The site in question offered a binder mostly nonpolar side chains and exposed backbone, with a few charges around its rim. It ran across loops, a helix and strands to the phenylalanine that ends the target chain as modelled. The chemical problem was to cover the greasy surface closely without burying polar groups that had no partner.

The target was a DUF2693 domain-containing protein from a Flavobacteriales bacterium, possibly a single domain of it: MNLVKETVAQMKGIPEEKELVEALQKAIFEITFNKLDGEERIMTCTKITDMIPEESRPKTDKKAKEGTVTVWDINAKGWRSFRYDRVTKAVPCIF

The starting binder was a 117-residue nanobody (VHH): DVQLVESGGGVVQPGGSLRLSCVASGYDSRFDIMGWYRQAPGKEREKVAHIFSRGTAGYADSAKGRFTISRDESKNTVYLQMNSLRPEDTAAYYCRAASFSGREGYWGQGTLVTVSS

Folding the sequences together gives this model.
């Protein structure tokens, strides 16, 4: 680990994008991210298949655009995407 | 059953340092996220720092630049190195650990840190 060098993600305790996607498949997260206008949004979300209504589950292996993460927004009951580089907090809801 | 046991608390002068340790034991004591919380008298418990199993760490604003969380997976232990301590850091410090599949995390019993001038 490079203790001298800091990144925005490292200072905020945000897992690497691949690790975050893998964790979302196992848990519900509270994700905080900034919208283009600078407003902060907090979303309770997951990629756990059993948490997604059967009729809403993905039917194909369509890949997300580079740098975006697609999740099920539990409160809005719909799919959402956010850019990884705009995430400011990513923690499991039970933590 | 899982147990988290903190150690390393004590009394220290302002500007001093302490290192807290938390050892996890019990069945399936591998955790996806571990962290430290604190509760000062009359205040709500607040997160101080967290660390994922692959080493990414995050800090509350009050801890940034002064505290360092780390973990040793071979010992199931998480540490909190606290430097430049201030009277405002006086609190009971609690270890917490959770797995992504779990519904609730586990808490330690706490270790007292007193920073007195």
């Amino acid at each position: 680990m490079n203790l001298v060098k800091e990144t925005v993600a490292q200072m905020k305790g945000i897992p690497e994008e691949k690790e975050l996607v893998e964790a979302l498949q196992k848990a519900i997260f509270e994700i905080t991210f900034n919208k283009l206008d600078g407003e902060e949004r907090i979303m309770t979300c997951t990629k756990i298949t059993d948490m997604i209504p059967e009729e809403s589950r993905p039917k194909t292996d369509k890949k997300a655009k580079e740098g975006t993460v697609t999740v099920w927004d539990i409160n809005a009951k719909g799919w959402r995407s956010f850019r990884y580089d705009r995430v400011t907090k990513a923690v499991p809801c039970i933590f | 059953d899982v147990q988290l046991v903190e150690s390393g608390g004590g009394v220290v002068q302002p500007g001093g340092s302490l290192r807290l340790s938390c050892v996890a034991s019990g069945y399936d004591s591998r955790f996806d996220i571990m962290g430290w919380y604190r509760q000062a008298p009359g205040k709500e418990r607040e997160k101080v720092a967290h660390i994922f199993s692959r080493g990414t760490a995050g800090y509350a604003d009050s801890a940034k630049g002064r505290f360092t969380i780390s973990r040793d997976e071979s010992k199931n232990t998480v540490y909190l190195q606290m430097n430049s301590l201030r009277p405002e850091d006086t609190a009971a410090y609690y270890c917490r650990a959770a797995s992504f599949s779990g519904r609730e995390g586990y808490w330690g019993q706490g270790t007292l840190v007193t920073v007195s001038s």

All structures and outcomes described here came from computation, and none from experiment. Residues are numbered sequentially along each chain, not by an antibody scheme.

In the starting model, the binder's Ile33, Tyr37, Lys47, His50, Arg96 and Ala98 surrounded the target's terminal Phe95. Phe100 in CDR3 covered a neighbouring patch of the target, while CDR2 lay along target residues Gly13 to Pro15 and reached Glu19 and Glu22.

## Variant 1: I33N, G55H and R96G

The combination of I33N, G55H and R96G scored below the starting design. Ile33 in CDR1 and Arg96 in CDR3 had both rested against the target's Phe95, with Arg96 also hydrogen-bonding to the backbone of target Ile94. Gly55 in CDR2 had no consistent contact. The variant could not be placed reliably on the target. Thinning the nonpolar cover of Phe95 was a plausible cause, but no single substitution could be blamed.

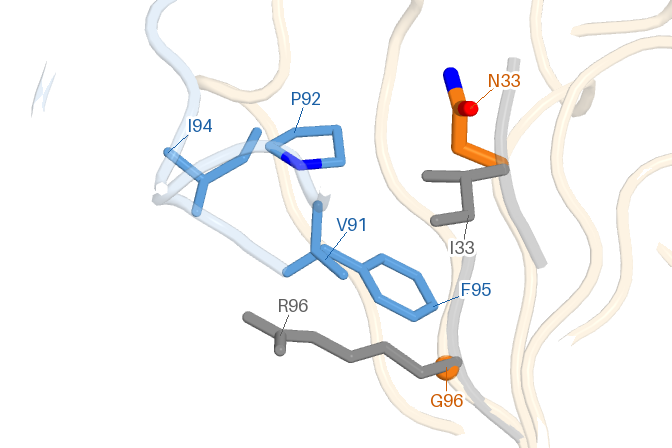
I33N and R96G, overlaid on the earlier design's pose near target Val91, Pro92, Ile94 and Phe95, with old side chains gray, new ones orange and target residues blue. Each close-up shows one of several predicted models, with close polar atoms joined by dashes; only those that persist from model to model count as bonds in the text.

## Variant 2: R96V

On its own, R96V had a negative predicted effect. The binding mode became uncertain, so no new contacts could be assigned. Valine is nonpolar, but it is short and its side chain cannot donate a hydrogen bond. It probably could not replace arginine's link to the backbone of target Ile94.

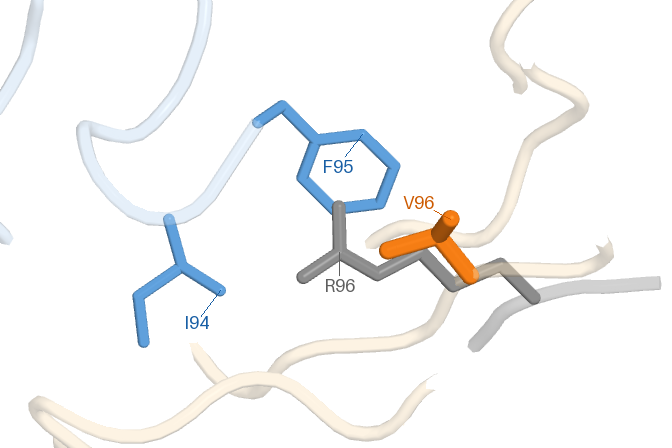
R96V beside target Ile94 and Phe95.

## Variant 3: R96K

R96K was predicted to bind more tightly than the starting design. Lysine kept the contact with target Phe95 and the hydrogen bond to the backbone of Ile94, and it added a bond to the backbone of Phe95. The binder's Ala98 lost its contact with that residue. A flexible chain with a compact, positive tip apparently suited the end of the target better than arginine's broad guanidinium group. This variant became the best design so far.

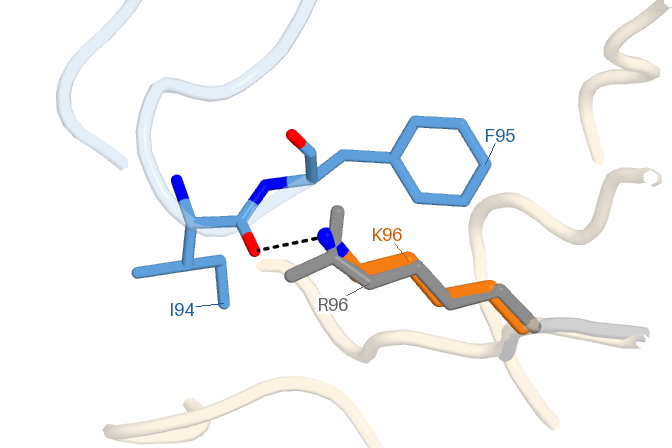
R96K beside target Ile94 and Phe95.

## Variant 4: K96D

K96D scored far below the best design so far. Lysine had bonded to the backbone of target Ile94 and Phe95, whereas the aspartate variant found no dependable placement. Aspartate is short, cannot donate to backbone oxygens and would bring negative charge near the target's terminal carboxylate. Together with the valine result, this suggested that the position needed a long, positive donor.

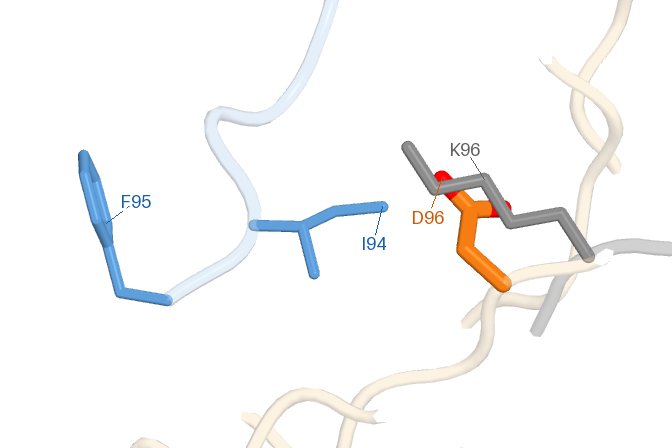
K96D beside target Ile94 and Phe95.

## Variant 5: F100L

The CDR3 substitution F100L was expected to hurt. The phenyl ring had spread over target Ala23, Lys26, Ala27, Phe29 and Pro92, a largely nonpolar patch to which even lysine can contribute its carbon chain. With leucine, the modelled complex was too uncertain to read. The smaller side chain may have covered this patch less well.

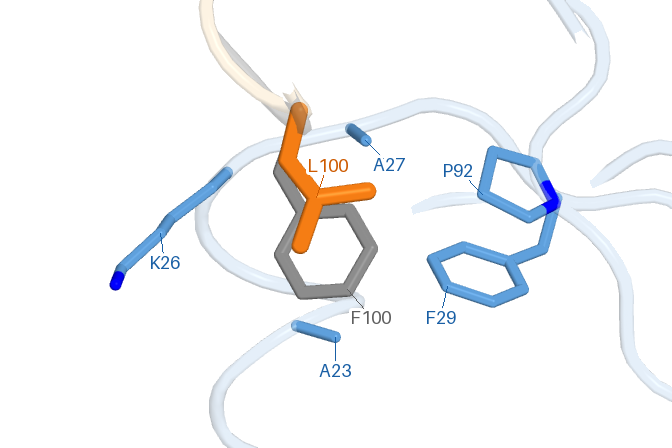
F100L with target Ala23, Lys26, Ala27, Phe29 and Pro92.

## Variant 6: R54S, S101T and E104F

Made together, R54S, S101T and E104F were superior by the score. In CDR2, Arg54 had leaned on target Glu19 and formed a salt bridge with Glu22, and serine replaced these with a hydrogen bond to Glu19. In CDR3, position 101 only grazed target Lys26 and position 104 only grazed Ile94, both before and after. The salt bridge was evidently dispensable in this combination, though the gain could not be assigned to any one change. All three were carried forward.

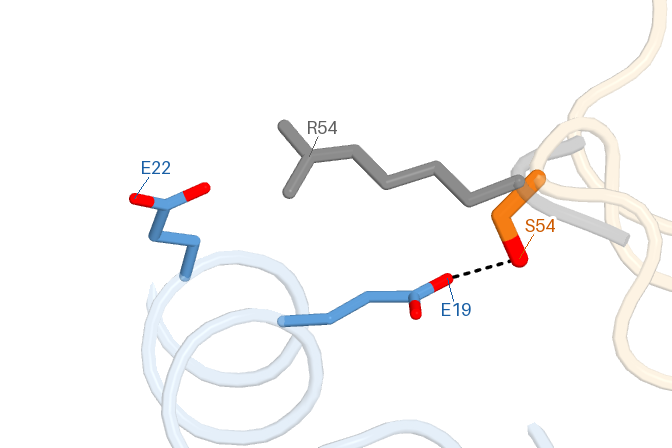
R54S with target Glu19 and Glu22.

## Variant 7: A97V

A97V, in CDR3, had a strongly negative predicted effect. Alanine and valine alike made only marginal contact with target Phe95, but the framework's Tyr37 lost its hydrogen bond to the Phe95 backbone. The branched side chain may have crowded the base of the loop and disturbed the neighbouring residues that held the target.

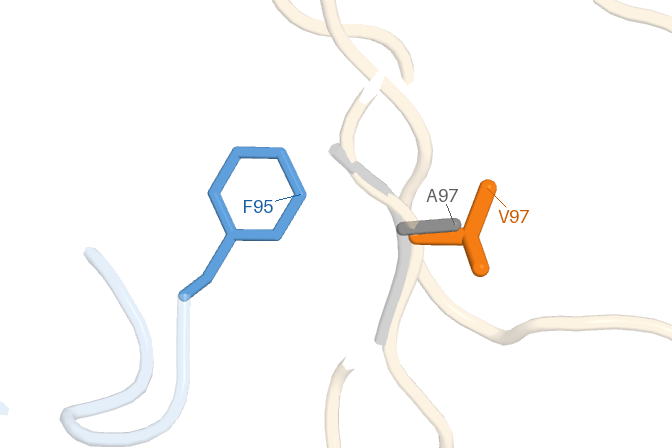
A97V near target Phe95.

## Variant 8: G102N

The variant with G102N was predicted to bind much more weakly. This CDR3 position lay at the fringe of target Ile94 with either residue, so the contacts did not explain the drop. Glycine permits backbone angles that other residues find costly, and the loop may have relied on that freedom.

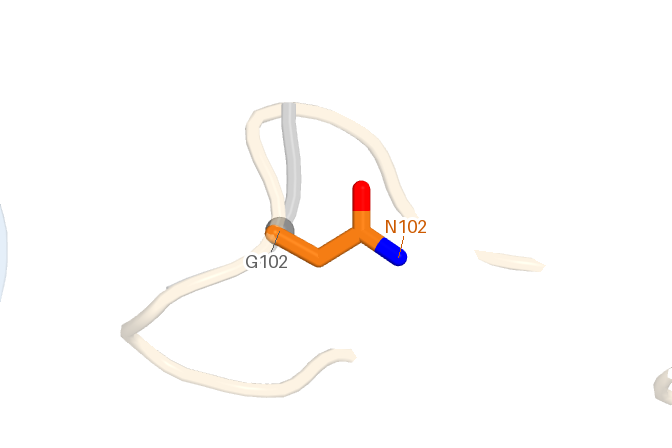
G102N, with no target residue close enough to be drawn.

## Variant 9: G58S, S99L and F100L

G58S, S99L and F100L together scored about level with the best design so far. Position 58 in CDR2 still skimmed target Lys12 and Gly13, and position 99 in CDR3 still skimmed Ile94. This time Leu100 reached the same target residues as phenylalanine had. Elsewhere, the binder's Ala98 regained contact with target Phe95, and His50 lost its hydrogen bond to the backbone of target Gly13. Leucine could therefore occupy the patch in some backgrounds, although opposing effects may have cancelled. None of these substitutions was kept.

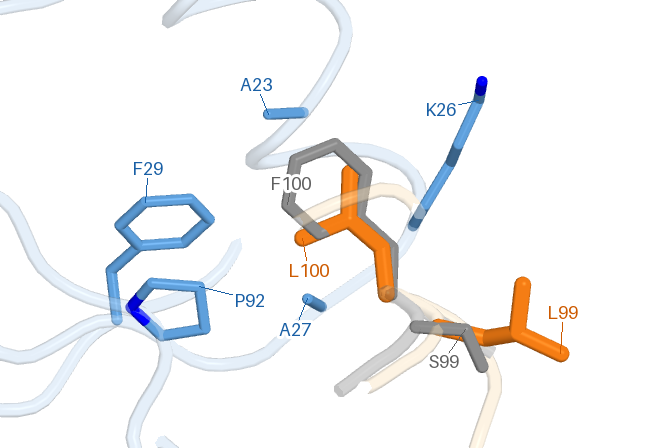
F100L and S99L with target Ala23, Lys26, Ala27, Phe29 and Pro92.

## Variant 10: T101V

T101V was markedly inferior by the score. Thr101 had only brushed target Lys26, yet the valine variant had no well-defined position on the target. The two side chains are nearly the same shape, which pointed to the lost hydroxyl. It may have supported the CDR3 loop or favored exposure to water, but the target contacts offered no answer.

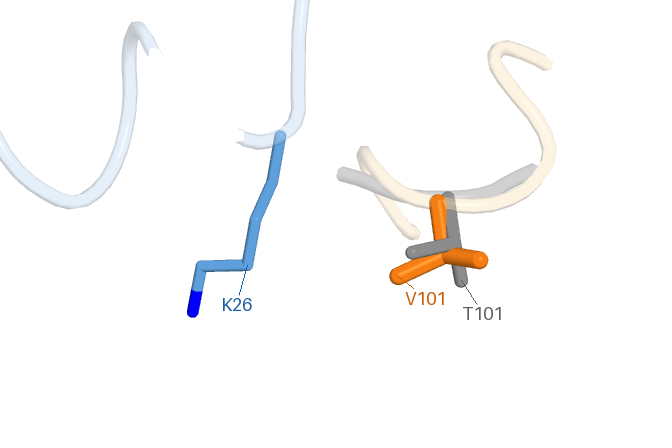
T101V near target Lys26, overlaid on the earlier design's pose.

## Variant 11: F100Y

F100Y was expected to help. Tyrosine lay against target Ala23, Lys26, Ala27, Phe29 and Pro92 just as phenylalanine had, with no new hydrogen bond to the target. The contacts thus left the gain unexplained, though a ring with a polar tip might suit a nonpolar patch bordered by solvent. Tyr100 joined the best design so far.

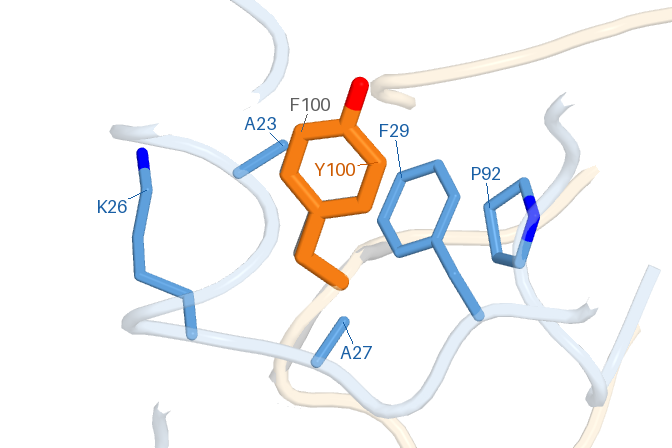
F100Y with target Ala23, Lys26, Ala27, Phe29 and Pro92.

## Variant 12: A97V

Tried in the Tyr100 background, A97V again scored far below the best design so far. Ala97 had no persistent target contact here, and valine came just within reach of target Phe95, while the binder's Ala98 gained contact with it. The Tyr37 hydrogen bond was not lost this time, so its loss could not account for both results. Crowding within the nanobody remained a possible common cause.

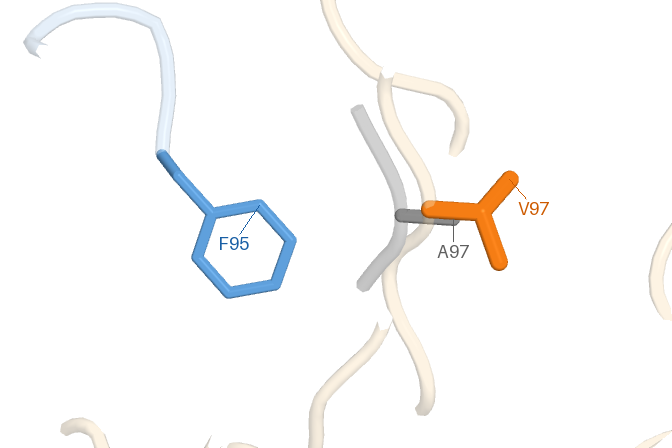
A97V near target Phe95.

## Variant 13: G58A

The predicted effect of G58A was positive. This CDR2 position made only glancing contact with target Gly13 before and after. The framework's Lys47, whose contact with target Phe95 had lapsed since the start, regained it, while His50 lost its hydrogen bond to the backbone of target Gly13. The added methyl group may have steadied the binder's backbone and shifted the fit indirectly. Ala58 was carried forward.

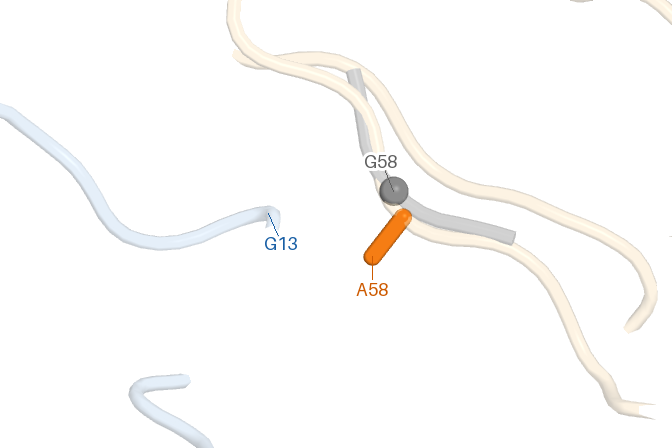
G58A near target Gly13.

## Variant 14: I33L

I33L was expected to hurt substantially. By this stage, Ile33 in CDR1 touched both Pro92 and Phe95 of the target, and with leucine no trustworthy arrangement of the complex emerged. The two residues have the same size and similar hydrophobicity but branch at different carbons, so the fit here appeared to depend on exact shape.

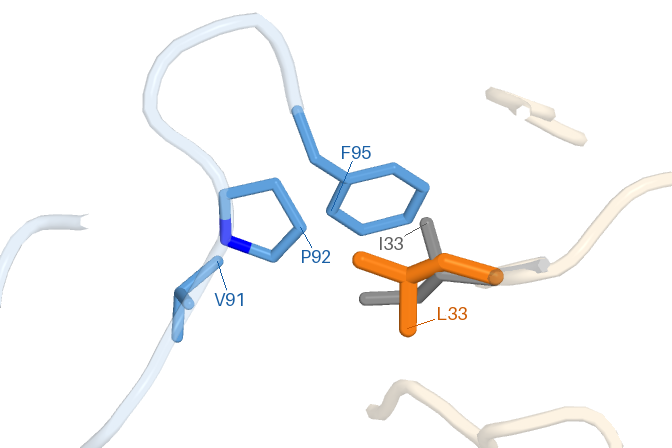
I33L with target Val91, Pro92 and Phe95, overlaid on the earlier design's pose.

## Variant 15: M34K, S99D and Y100I

With M34K, S99D and Y100I, the binder was predicted to bind far more weakly. Met34 in CDR1 and Ser99 in CDR3 had been peripheral to target Phe95 and Ile94, respectively, while Tyr100 had covered the patch around target Phe29. The variant's placement was unresolved. It had lost an aromatic ring and gained charges, one at a position that usually faces the nanobody's core, and any of these changes could have contributed.

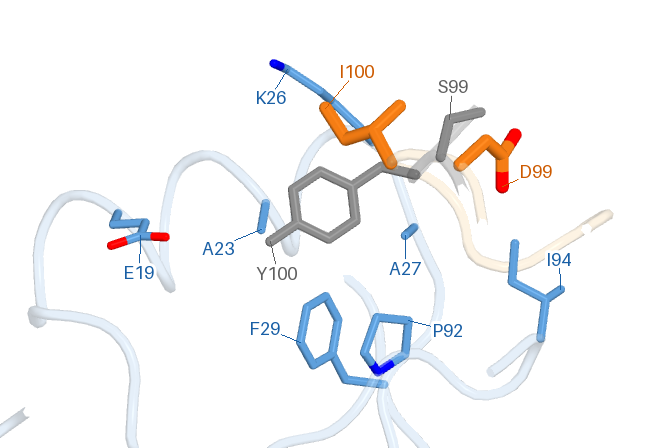
Y100I and S99D with target Glu19, Ala23, Lys26, Ala27, Phe29, Pro92 and Ile94, overlaid on the earlier design's pose.

## Variant 16: Y100F

The reversion Y100F was inferior by the score. The ring met the same target residues, but the binder's Lys96 lost its hydrogen bond to the backbone of target Phe95. Tyrosine had now been preferred in both directions of the exchange, perhaps because its hydroxyl subtly affected how CDR3 sat.

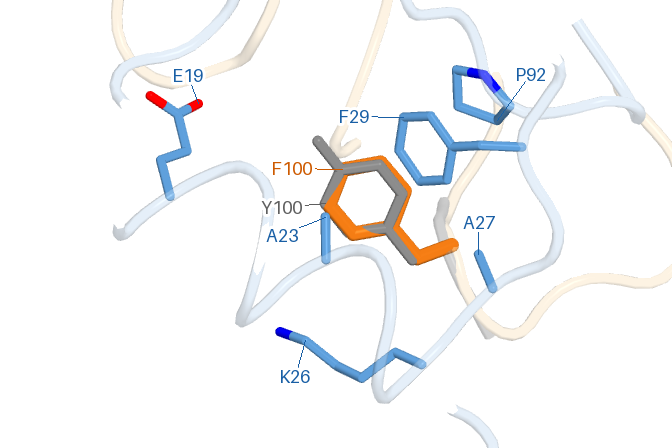
Y100F with target Glu19, Ala23, Lys26, Ala27, Phe29 and Pro92.

## Variant 17: T56K

T56K, in CDR2, scored below the best design so far. Lysine preserved threonine's contacts with target Gly13 and Ile14 and extended to Glu16, forming a salt bridge. The binder's Ala57 also recovered a backbone-to-backbone hydrogen bond with target Gly13. These additions did not explain the decline. An exposed salt bridge often repays little of the cost of ordering and desolvating a long side chain, which may have applied here.

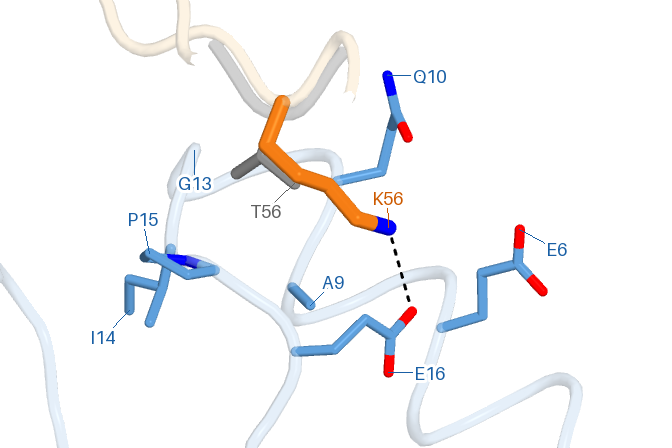
T56K with target Glu6, Ala9, Gln10 and Gly13 to Glu16.

## Variant 18: F52Y

F52Y had a negative predicted effect. The CDR2 ring stayed against target Pro15 and Pro92, its new hydroxyl bonded to the backbone of target Ala90, and the binder's Ala58 settled onto target Gly13. The extra contacts again brought no benefit. Burying the hydroxyl may have cost more than its hydrogen bond returned.

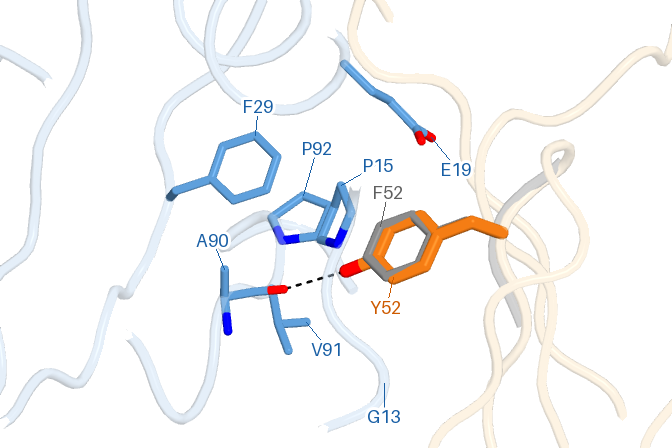
F52Y with target Gly13, Pro15, Glu19, Phe29 and Ala90 to Pro92.

## The resulting design

Variant 13 was the best overall, carrying R54S, G58A, R96K, F100Y, S101T and E104F. It scored far above the starting design, and its predicted interface was of moderate confidence.

Its sequence was: DVQLVESGGGVVQPGGSLRLSCVASGYDSRFDIMGWYRQAPGKEREKVAHIFSSGTAAYADSAKGRFTISRDESKNTVYLQMNSLRPEDTAAYYCKAASYTGRFGYWGQGTLVTVSS

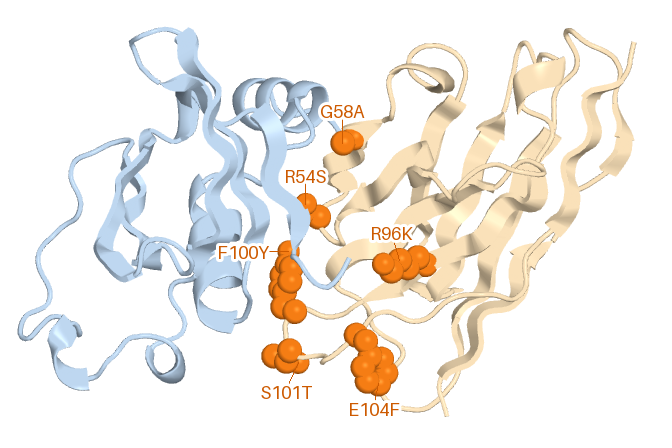
The whole final complex, with the target pale blue, the binder pale orange and the side chains that differ from the start as orange spheres.

## What the predictions favored

The modelled interface centred on target Phe95, enclosed by the binder's Ile33, Tyr37, Lys47, His50 and Lys96, with Tyr37 and Lys96 bonding to its backbone and Ala98 lying against target Ile94. The predictions favored isoleucine over leucine at binder position 33, and a long, positive donor at 96, preferably lysine. That preference might differ if the target chain continues past Phe95 in the full protein.

The target patch around Phe29 was best served by an aromatic ring at binder position 100, with tyrosine ahead of phenylalanine. Against target Pro15 and Pro92, binder position 52 did better with plain phenylalanine. Small residues suited the rest of the CDR2 edge: threonine at 56, alanine at 58 and serine at 54, the last tested only in combination.

The predictions argued against a short or acidic residue at binder position 96, and against replacing Ala97 with valine, Gly102 with asparagine or Thr101 with valine, even though those three hardly met the target. Extra polar contacts from Tyr52 or Lys56 did not pay either. Overall, the models favored a close nonpolar fit, well-placed donors for the target's terminal backbone and a CDR3 loop left free to hold its shape.